# Mutating an antibody Fv against CutA

The target was the divalent-cation tolerance protein CutA from Nitrosomonas sp.: MIETMLVITNFPDKKSALTFAQALIDKRLAACVNIMNGCTSVYRWQNNTEIADEIPIFVKTQPAHYQQVEELIVAMHPYELPEVITVPITGGLSDYLQWIIEETT

The starting Fv was: VH: EVQLVQSGAEVKKPGESLKISCQAFGYESDYSFNEWIRQMPGQGLEWIGLILIFIGYTNYNENFKGQATLSADKSSSTAYLQWSSLKASDTAMYFCARDIGESTYTWAPGYWGQGTMVTVSS VL: DVVMTQTPLSLPVTPGEPASISCTSGQSPRHPRYKISIHWYLQKPGQSPKLLIYKESNRFSGVPDRFSGSGSGTDFTLKISRVEAEDVGVYFCSQYLILVTTFGQGTKLEIK

Folding the sequences together gives this model.
């Protein structure tokens, strides 16, 4: 099984999302970065309920790159505590998963 | 404990290039940035740029793009500043600095090298 | 252009008296979730800058408690509750924002 992973984060605007995505591609830390149209996030922060519009980002990469992806998110993200979570890719089109490995090596 | 040691002072002529080093000792973080700052005689601090040492990602002050190049050797924990085509106005003390390392996400340069004096004269 | 504007540029102080230095960020609007990466440094003659306060209000290790930092909106303040002779030098503020660091012009603190 080809080991690949999805890293999920939310940026506050599309410009910062695109700048971040380009940096990942340039450093071969991701094969593809999906920048979504947007979502409404509801959460508590410092005892207040917050409602914010955010831009979800899916990063397709390999597990070996997680720490560098995390560092770049934190470096380029304006939030004190940015959302950074991972989802293992448990299956997919073999040629596509292999392409992810090739583009991040 | 943590110590940044920079290469020694240099005397250059206009048009020559420069490469100075900054080696970290006692620094344990794999995920940190190194910043370069210069200070012309009697002047304030001027940010040159930074490098994310593990990734190799760089960002520069727009005023120095095309002149300054940052790089790093992860294995020796050494950062480098290269400067092309020096001018007399590039005469300055050049400092390197690194994050305080209490968290990889502090982004507060608290460890500074001793400085490298670069004198550019004809 | 992001500019950190520091005031005053020269600050003569009588020993034992309080001192206050201000720093204004040109393009750093405060948002509840946004990190504030404002730092303060002291550079004594012939030395490298030394970190005093990081992230607006946190004292770095070994920094006396007479130093404190605060901020509101785009305005940030370093306070020294009682100035001592060892506090002379040039104070700089800085801001880190998304892979860019900007320094204020510096404030020269002198004993009068």
């Amino acid at each position: 099984m080809i080991e690949t992973m999805l890293v999920i984060t939310n940026f506050p605007d599309k410009k910062s999302a695109l700048t971040f995505a380009q940096a990942l591609i340039d450093k071969r830390l991701a094969a593809c970065v999906n920048i979504m149209n947007g979502c409404t996030s509801v959460y508590r922060w410092q005892n207040n309920t917050e409602i914010a519009d955010e831009i979800p980002i899916f990063v397709k990469t390999q597990p070996a790159h997680y720490q560098q992806v995390e560092e770049l998110i934190v470096a380029m993200h304006p939030y004190e505590l940015p959302e950074v979570i991972t989802v293992p890719i448990t299956g997919g089109l073999s040629d596509y998963l292999q392409w992810i490995i090739e583009e991040t090596t | 404990e943590v110590q940044l040691v920079q290469s020694g002072a240099e005397v250059k002529k206009p048009g020559e290039s420069l490469k100075i080093s900054c080696q970290a000792f006692g620094y344990e973080s794999d995920y940190s940035f190194n910043e370069w700052i210069r200070q012309m005689p009697g002047q304030g601090l001027e940010w040159i740029g930074l490098i994310l040492i593990f990734i190799g990602y760089t960002n520069y002050n727009e005023n120095f793009k095309g002149q300054a190049t940052l790089s790093a050797d992860k294995s020796s924990s050494t950062a480098y500043l290269q400067w092309s085509s020096l001018k007399a106005s590039d005469t300055a003390m050049y400092f390197c600095a690194r994050d305080i390392g209490e968290s990889t996400y502090t982004w507060a340069p608290g460890y500074w090298g001793q400085g490298t004096m670069v004198t550019v004269s004809s | 252009d992001v500019v950190m504007t520091q005031t005053p540029l020269s600050l003569p102080v009588t020993p034992g008296e309080p001192a206050s230095i201000s720093c204004t960020s040109g393009q750093s609007p405060r948002h509840p979730r946004y990190k504030i990466s404002i730092h303060w440094y002291l550079q004594k003659p012939g030395q490298s800058p030394k970190l005093l306060i990081y992230k607006e209000s946190n004292r770095f290790s070994g920094v006396p408690d007479r130093f404190s930092g605060s901020g509101s909106g785009t305005d940030f303040t370093l306070k020294i509750s009682r100035v001592e002779a060892e506090d002379v030098g040039v104070y700089f503020c800085s801001q880190y924002l998304i892979l860019v660091t900007t320094f204020g012009q510096g404030t020269k603190l002198e004993i009068k």

The site combined a helical face (A23, K27 and much of Q68 to M76), the loop from H77 to L81, and strand residues including Y43, W45 and E54. Binder residues carry a VH or VL prefix and are numbered sequentially along each chain; unprefixed residues belong to the target. Every structure and effect described here came from computational prediction, not measurement. Each round mutated the parent, the best design up to that point.

## Round 1

VH F54→S + VH W107→F + VL I98→E improved predicted binding. VH F54 had only grazed Q68 and E71, whereas the small serine hydrogen-bonded to E71 and made a backbone hydrogen bond with Q68, plausibly suiting this polar spot. VH F107 kept the packing on V74 and A75, and VL position 98 traded M76 for P78. All three mutations were carried forward, their separate contributions unknown.

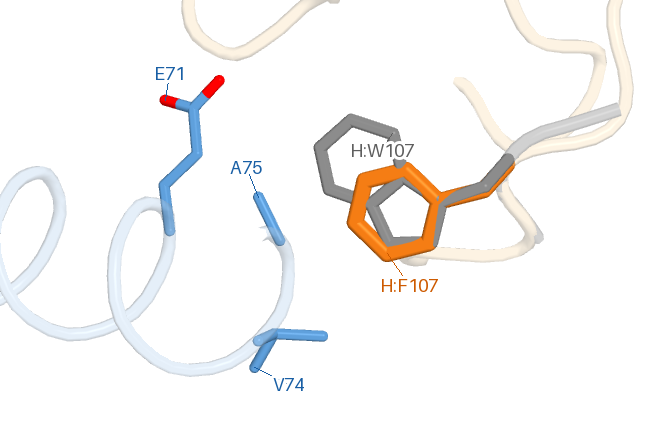
VH W107→F near E71, V74 and A75, with the old side chain gray, the new one orange and target residues blue. In every panel, a dashed line is a polar contact in that particular model; the discussion ignores those that don't recur across predictions.

## Round 2

VH F107→Y + VL Y96→M + VL E98→I was predicted to destabilize the complex greatly. VH Y107 and VL I98 kept their predecessors' partners, but methionine, lacking the hydroxyl of VL Y96, lost the hydrogen bond to the A75 backbone. The VH S54 bond to Q68 also disappeared.

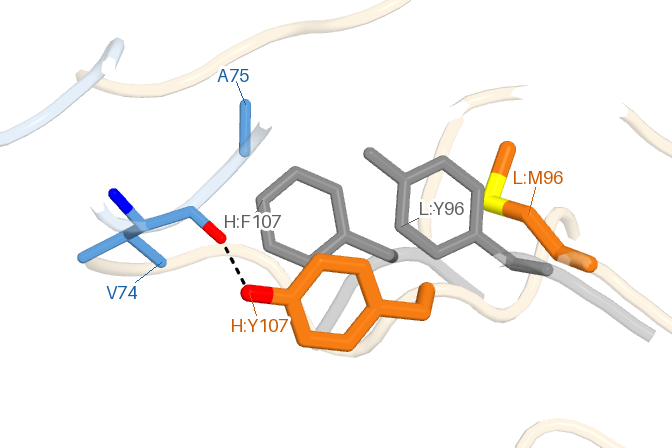
VH F107→Y and VL Y96→M with V74 and A75.

## Round 3

With VH Y31→F + VL R33→P + VL K35→L, predicted binding fell sharply. VH F31 still lay against E71. Proline gave up the VL R33 salt bridge to E54 and its packing on Y43 and Y79, while leucine could not replace the VL K35 hydrogen bonds to the V74 and H77 backbone. These losses in CDR-L1 were the likely cause.

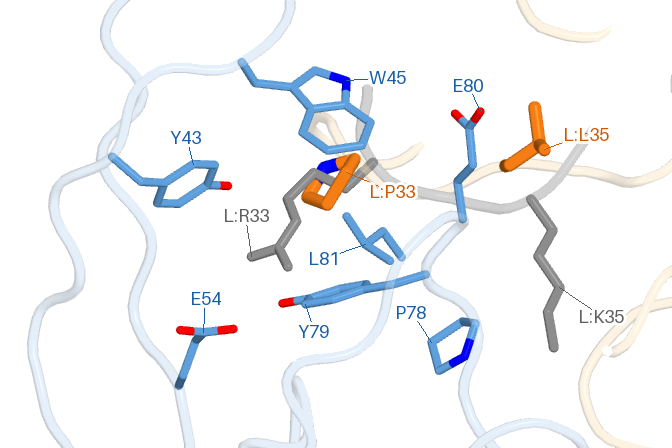
VL R33→P and VL K35→L with Y43, W45, E54 and P78 to L81.

## Round 4

VH I55→K + VH G56→W + VL Y34→M greatly reduced predicted binding, and the variant could not be placed reliably. In the parent, VH I55 sat among K27, L29, Q68, E71 and L72, and the VH G56 backbone bonded to K27. Charge and bulk may have been hard to accommodate there.

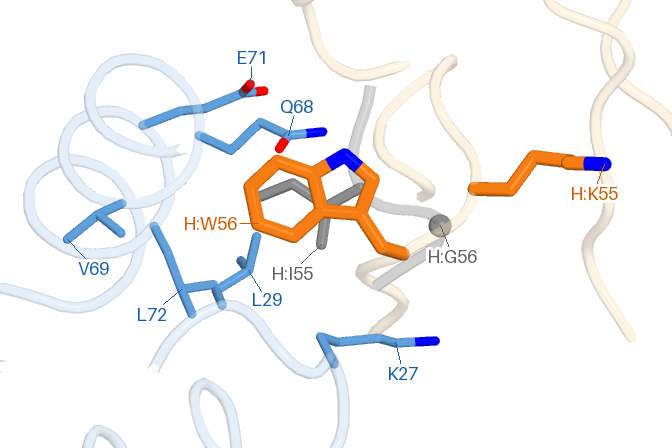
VH I55→K and VH G56→W, laid onto the parent's pose, near K27, L29, Q68, E71 and L72.

## Round 5

VH Y31→N + VH F107→E + VL R33→E was predicted to destabilize the complex. The pose shifted, VH N31 left E71, and the charged VH E107 abandoned the nonpolar V74 and A75. VL E33 still packed on Y43, W45 and Y79 but could not form the salt bridge to E54.

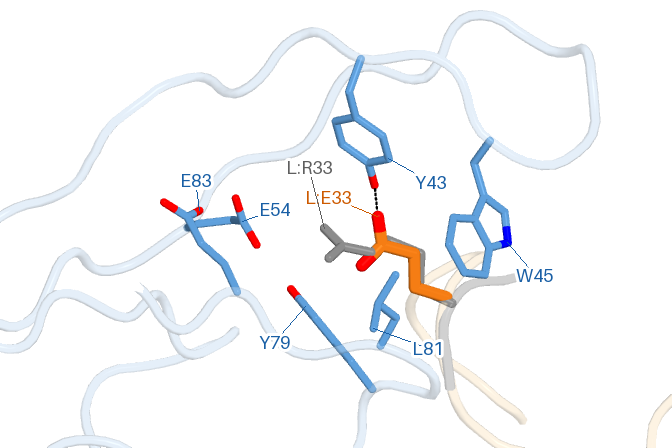
VL R33→E with Y43, W45, E54 and Y79.

## Round 6

Predicted binding dropped steeply for VH Y105→D + VL Y34→N + VL I36→V. VH Y105 had hydrogen-bonded to E70 and packed on E71 and V74; aspartate, probably ill-suited to those acidic neighbors, held no stable contact. The Fv adopted another pose, with VL N34 against P12 instead of P78 and Y79.

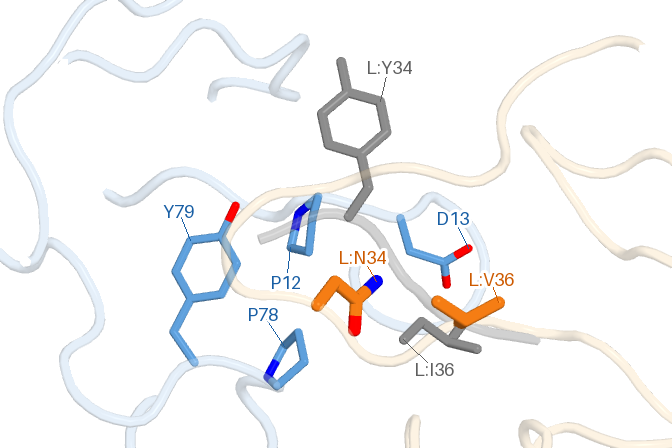
VL Y34→N and VL I36→V near P12, D13, P78 and Y79, with the parent laid onto the new pose.

## Round 7

VH Y31→S + VH Y57→L + VH Y105→R left predicted binding essentially unchanged, and the parent was kept. VH R105 lost the E70 bond but stayed on V74 and reached the backbone of Y79 and E80. That gain may have offset thinner contact at E71 and K27 and the loss of the VL K35 bonds to V74 and H77.

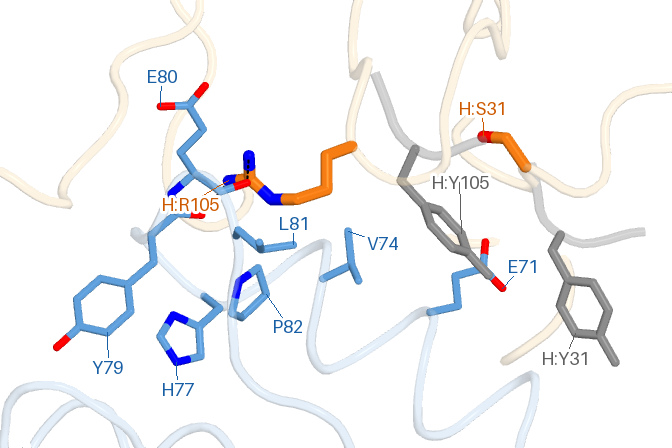
VH Y105→R and VH Y31→S with E71, V74, Y79, E80 and P82.

## Round 8

VH S32→H + VL H31→L + VL L99→M strongly reduced predicted binding. The pose changed, and VL M99 lay on D13, K14 and K15, whereas the leucine had covered the nonpolar A75 and M76. The other two positions had made only marginal contact, and the trigger for the move was unclear.

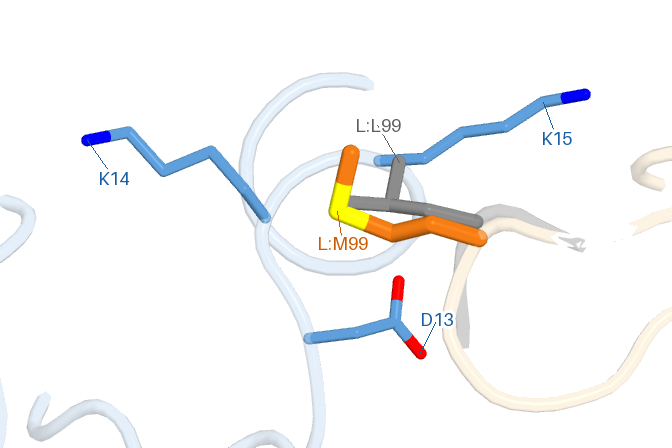
VL L99→M with D13, K14 and K15, the parent laid onto the new pose.

## Round 9

A large predicted destabilization followed VH I55→F + VL I36→V + VL K55→R. VL R55 preserved the salt bridge to E80. VH F55, however, lost K27 and E71, and its neighbors VH S54 and VH G56 lost their hydrogen bonds, suggesting that the ring displaced CDR-H2.

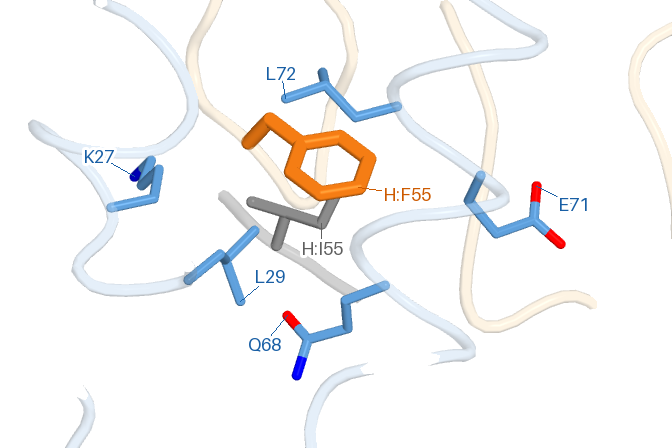
VH I55→F with K27, L29, Q68, E71 and L72.

## Round 10

VH E28→T + VL Y34→G + VL K35→R was predicted to stabilize the complex. VL R35 kept the lysine's hydrogen bonds and added one to the Y79 backbone, as suits a guanidinium group with several donors. Glycine surrendered the VL Y34 packing on P78 and Y79, but VL H31 now packed on Y79. VH position 28 made no stable contact before or after. No mutation was tested alone, and the three together defined the new parent.

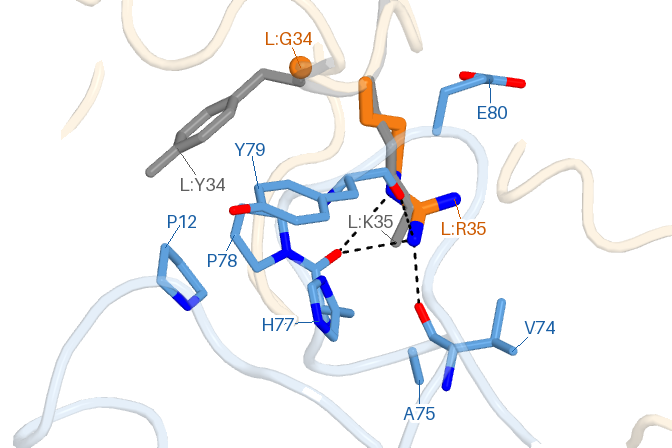
VL K35→R and VL Y34→G with V74, H77, P78, Y79 and E80.

## Round 11

For VH F107→N + VL K55→R + VL Y96→R, predicted binding was much reduced. The E80 salt bridge survived again, but VH N107 left V74 and A75, and VL R96 lost the A75 backbone bond. Removing both aromatic residues probably loosened the hold on this end of the helix.

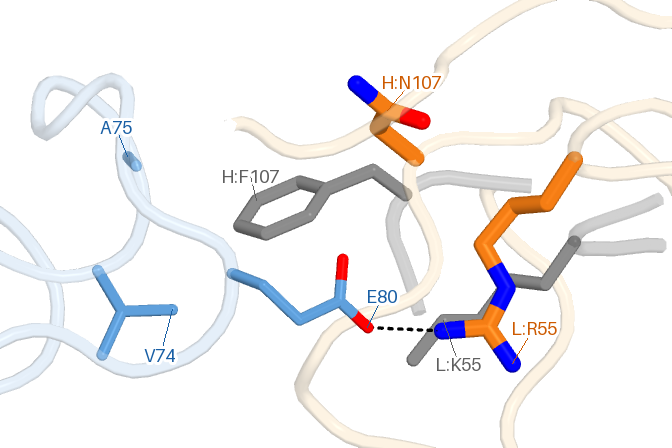
VH F107→N and VL K55→R with V74, A75 and E80.

## Round 12

VH F107→D + VL R33→M + VL R35→A was predicted to be heavily destabilizing. In a different pose, VH D107 met K15 instead of V74 and A75. VL M33 retained the aromatic neighbors but not the E54 salt bridge, and VL A35 merely packed on P78, without the arginine's hydrogen bonds.

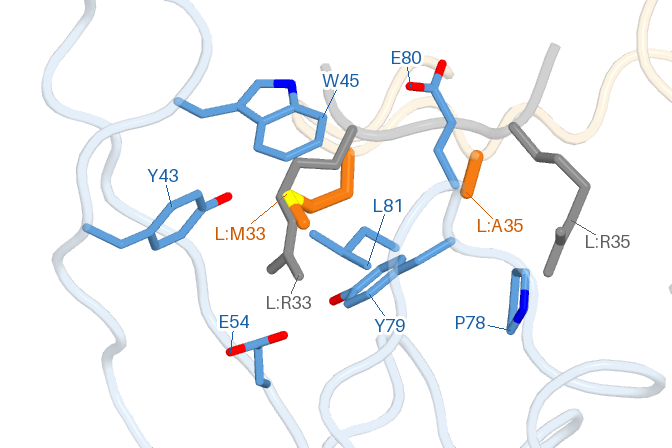
VL R33→M and VL R35→A with Y43, W45, E54 and P78 to L81.

## Round 13

Predicted binding was far weaker with VH L52→A + VL H31→V + VL L99→P. Both leucines had packed on A75, and neither replacement did. VL V31 touched P12, P78 and Y79 but could not reproduce the histidine's hydrogen bond to Y79. CDR-H2 also lost its bonds to K27 and Q68.

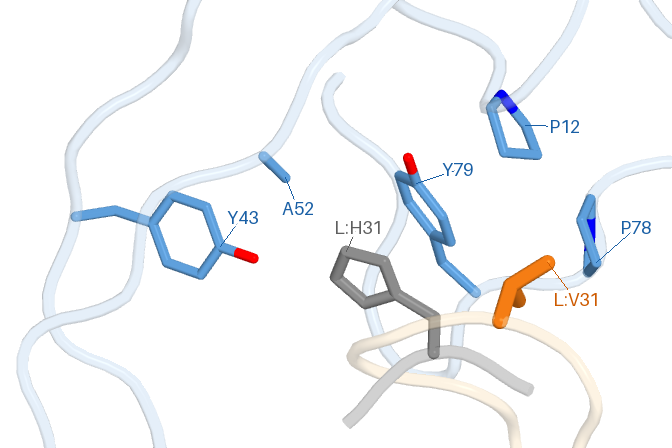
VL H31→V with P12, P78 and Y79.

## Round 14

VH S32→L + VL P32→Y + VL G34→A reduced predicted binding. VL Y32 exchanged the proline's E50 contact for packing on Y43 and A52 and a hydrogen bond to Y43; the other two positions contributed little contact. The cost may have arisen elsewhere, as VH L52 left A75 and VH S54 lost Q68.

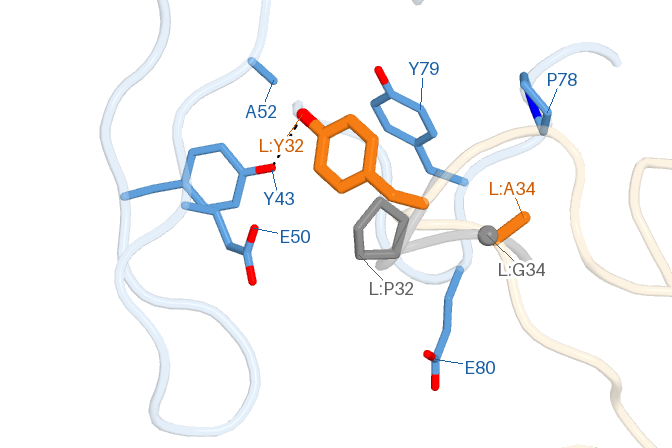
VL P32→Y and VL G34→A with Y43, E50, A52 and P78 to E80.

## Round 15

VH L52→F + VH S54→D + VL H31→M lowered predicted binding substantially. VH F52 stayed on A75, but VH D54 replaced the serine's hydrogen bonds with a negative charge beside E71, a likely repulsion. VL M31 packed on Y79 without hydrogen-bonding to it.

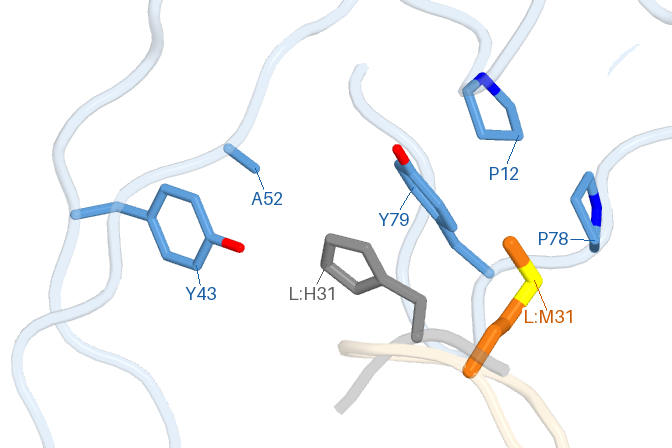
VL H31→M with P12, P78 and Y79.

## Round 16

The complex was predicted to be far less stable with VH I55→P + VH Y57→V + VL R35→W. VH P55 only brushed the isoleucine's site, and VH V57 no longer reached A23. VL W35 kept the Y79 backbone bond but lost those to V74, H77 and P78, and the VL K55 salt bridge to E80 broke.

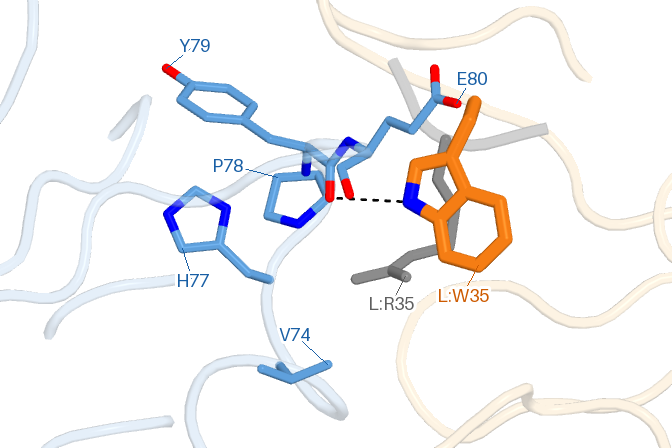
VL R35→W with V74 and H77 to E80.

## Round 17

VH L52→Y + VL P32→L + VL E98→H caused a large drop in predicted binding. VL L32 added W45 to its E50 contact, and VL H98 stayed on P78. VH Y52 lost A75 while VH I55 lost K27 and E71, so the damage plausibly lay in CDR-H2.

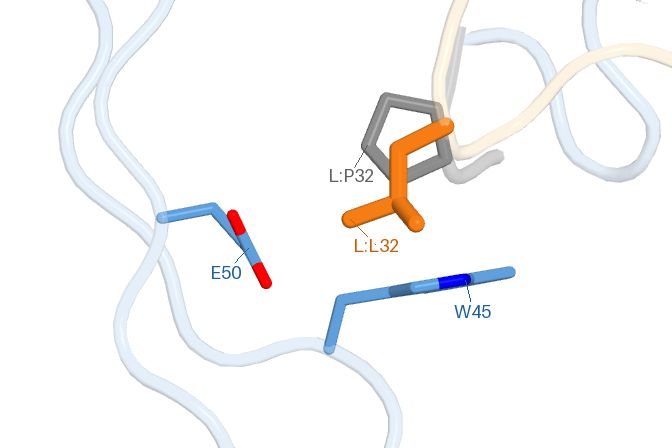
VL P32→L with W45 and E50.

## Round 18

VH I55→M + VL P32→A + VL G34→H was predicted to destabilize the complex severely. VH M55 kept Q68 and E71 but lost K27, L29 and L72, perhaps for lack of isoleucine's compact branching. VL A32 only skimmed E50, VL H34 packed on P12, and VH F107 lost V74.

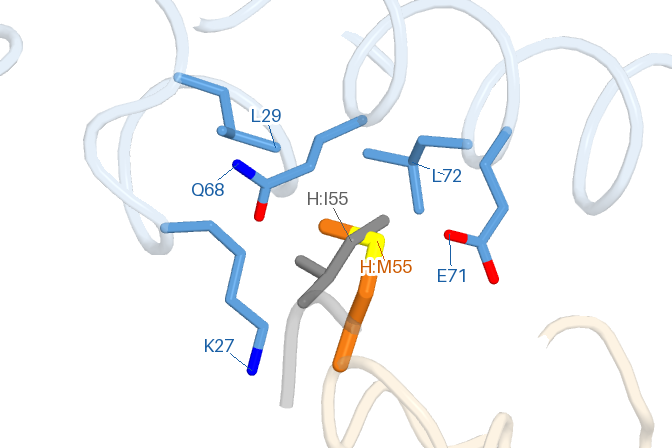
VH I55→M with K27, L29, Q68, E71 and L72.

## The final design

The best design came from round 10, with a confidently modelled interface and predicted binding far above that of the start. It carried VH E28→T + VH F54→S + VH W107→F + VL Y34→G + VL K35→R + VL I98→E.

Its sequence was: VH: EVQLVQSGAEVKKPGESLKISCQAFGYTSDYSFNEWIRQMPGQGLEWIGLILISIGYTNYNENFKGQATLSADKSSSTAYLQWSSLKASDTAMYFCARDIGESTYTFAPGYWGQGTMVTVSS VL: DVVMTQTPLSLPVTPGEPASISCTSGQSPRHPRGRISIHWYLQKPGQSPKLLIYKESNRFSGVPDRFSGSGSGTDFTLKISRVEAEDVGVYFCSQYLELVTTFGQGTKLEIK

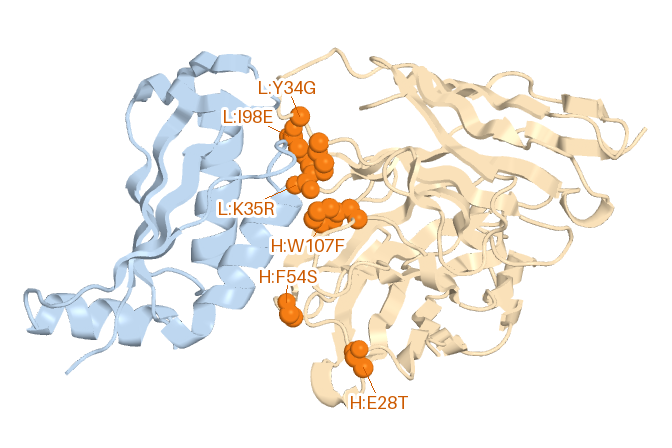
The whole final complex, target pale blue and binder pale orange, with side chains that differ from the start as orange spheres.

## What the predictions favored

Because mutations came in groups, these preferences were inferred. On the helical face, the predictions favored isoleucine at VH 55 against L29 and L72, flanked by a small neutral hydrogen-bonding residue at VH 54 and glycine at VH 56. The V74, A75 and M76 patch suited nonpolar cover from VH F107, VH L52 and VL L99, with VL Y96 bonding to the A75 backbone. VH 105 accepted tyrosine or, alongside other changes, arginine.

The loop and strands favored basic side chains: VL R33 among Y43, W45 and Y79 and paired with E54, VL R35 bonding to the exposed backbone from V74 to Y79, and VL K55 paired with E80. VL H31 added a hydrogen bond to Y79.

The predictions argued against acidic residues facing E54, E70 or E71, polar replacements for VH F107, changes to VH I55, and nonpolar residues at VL 33 or VL 35.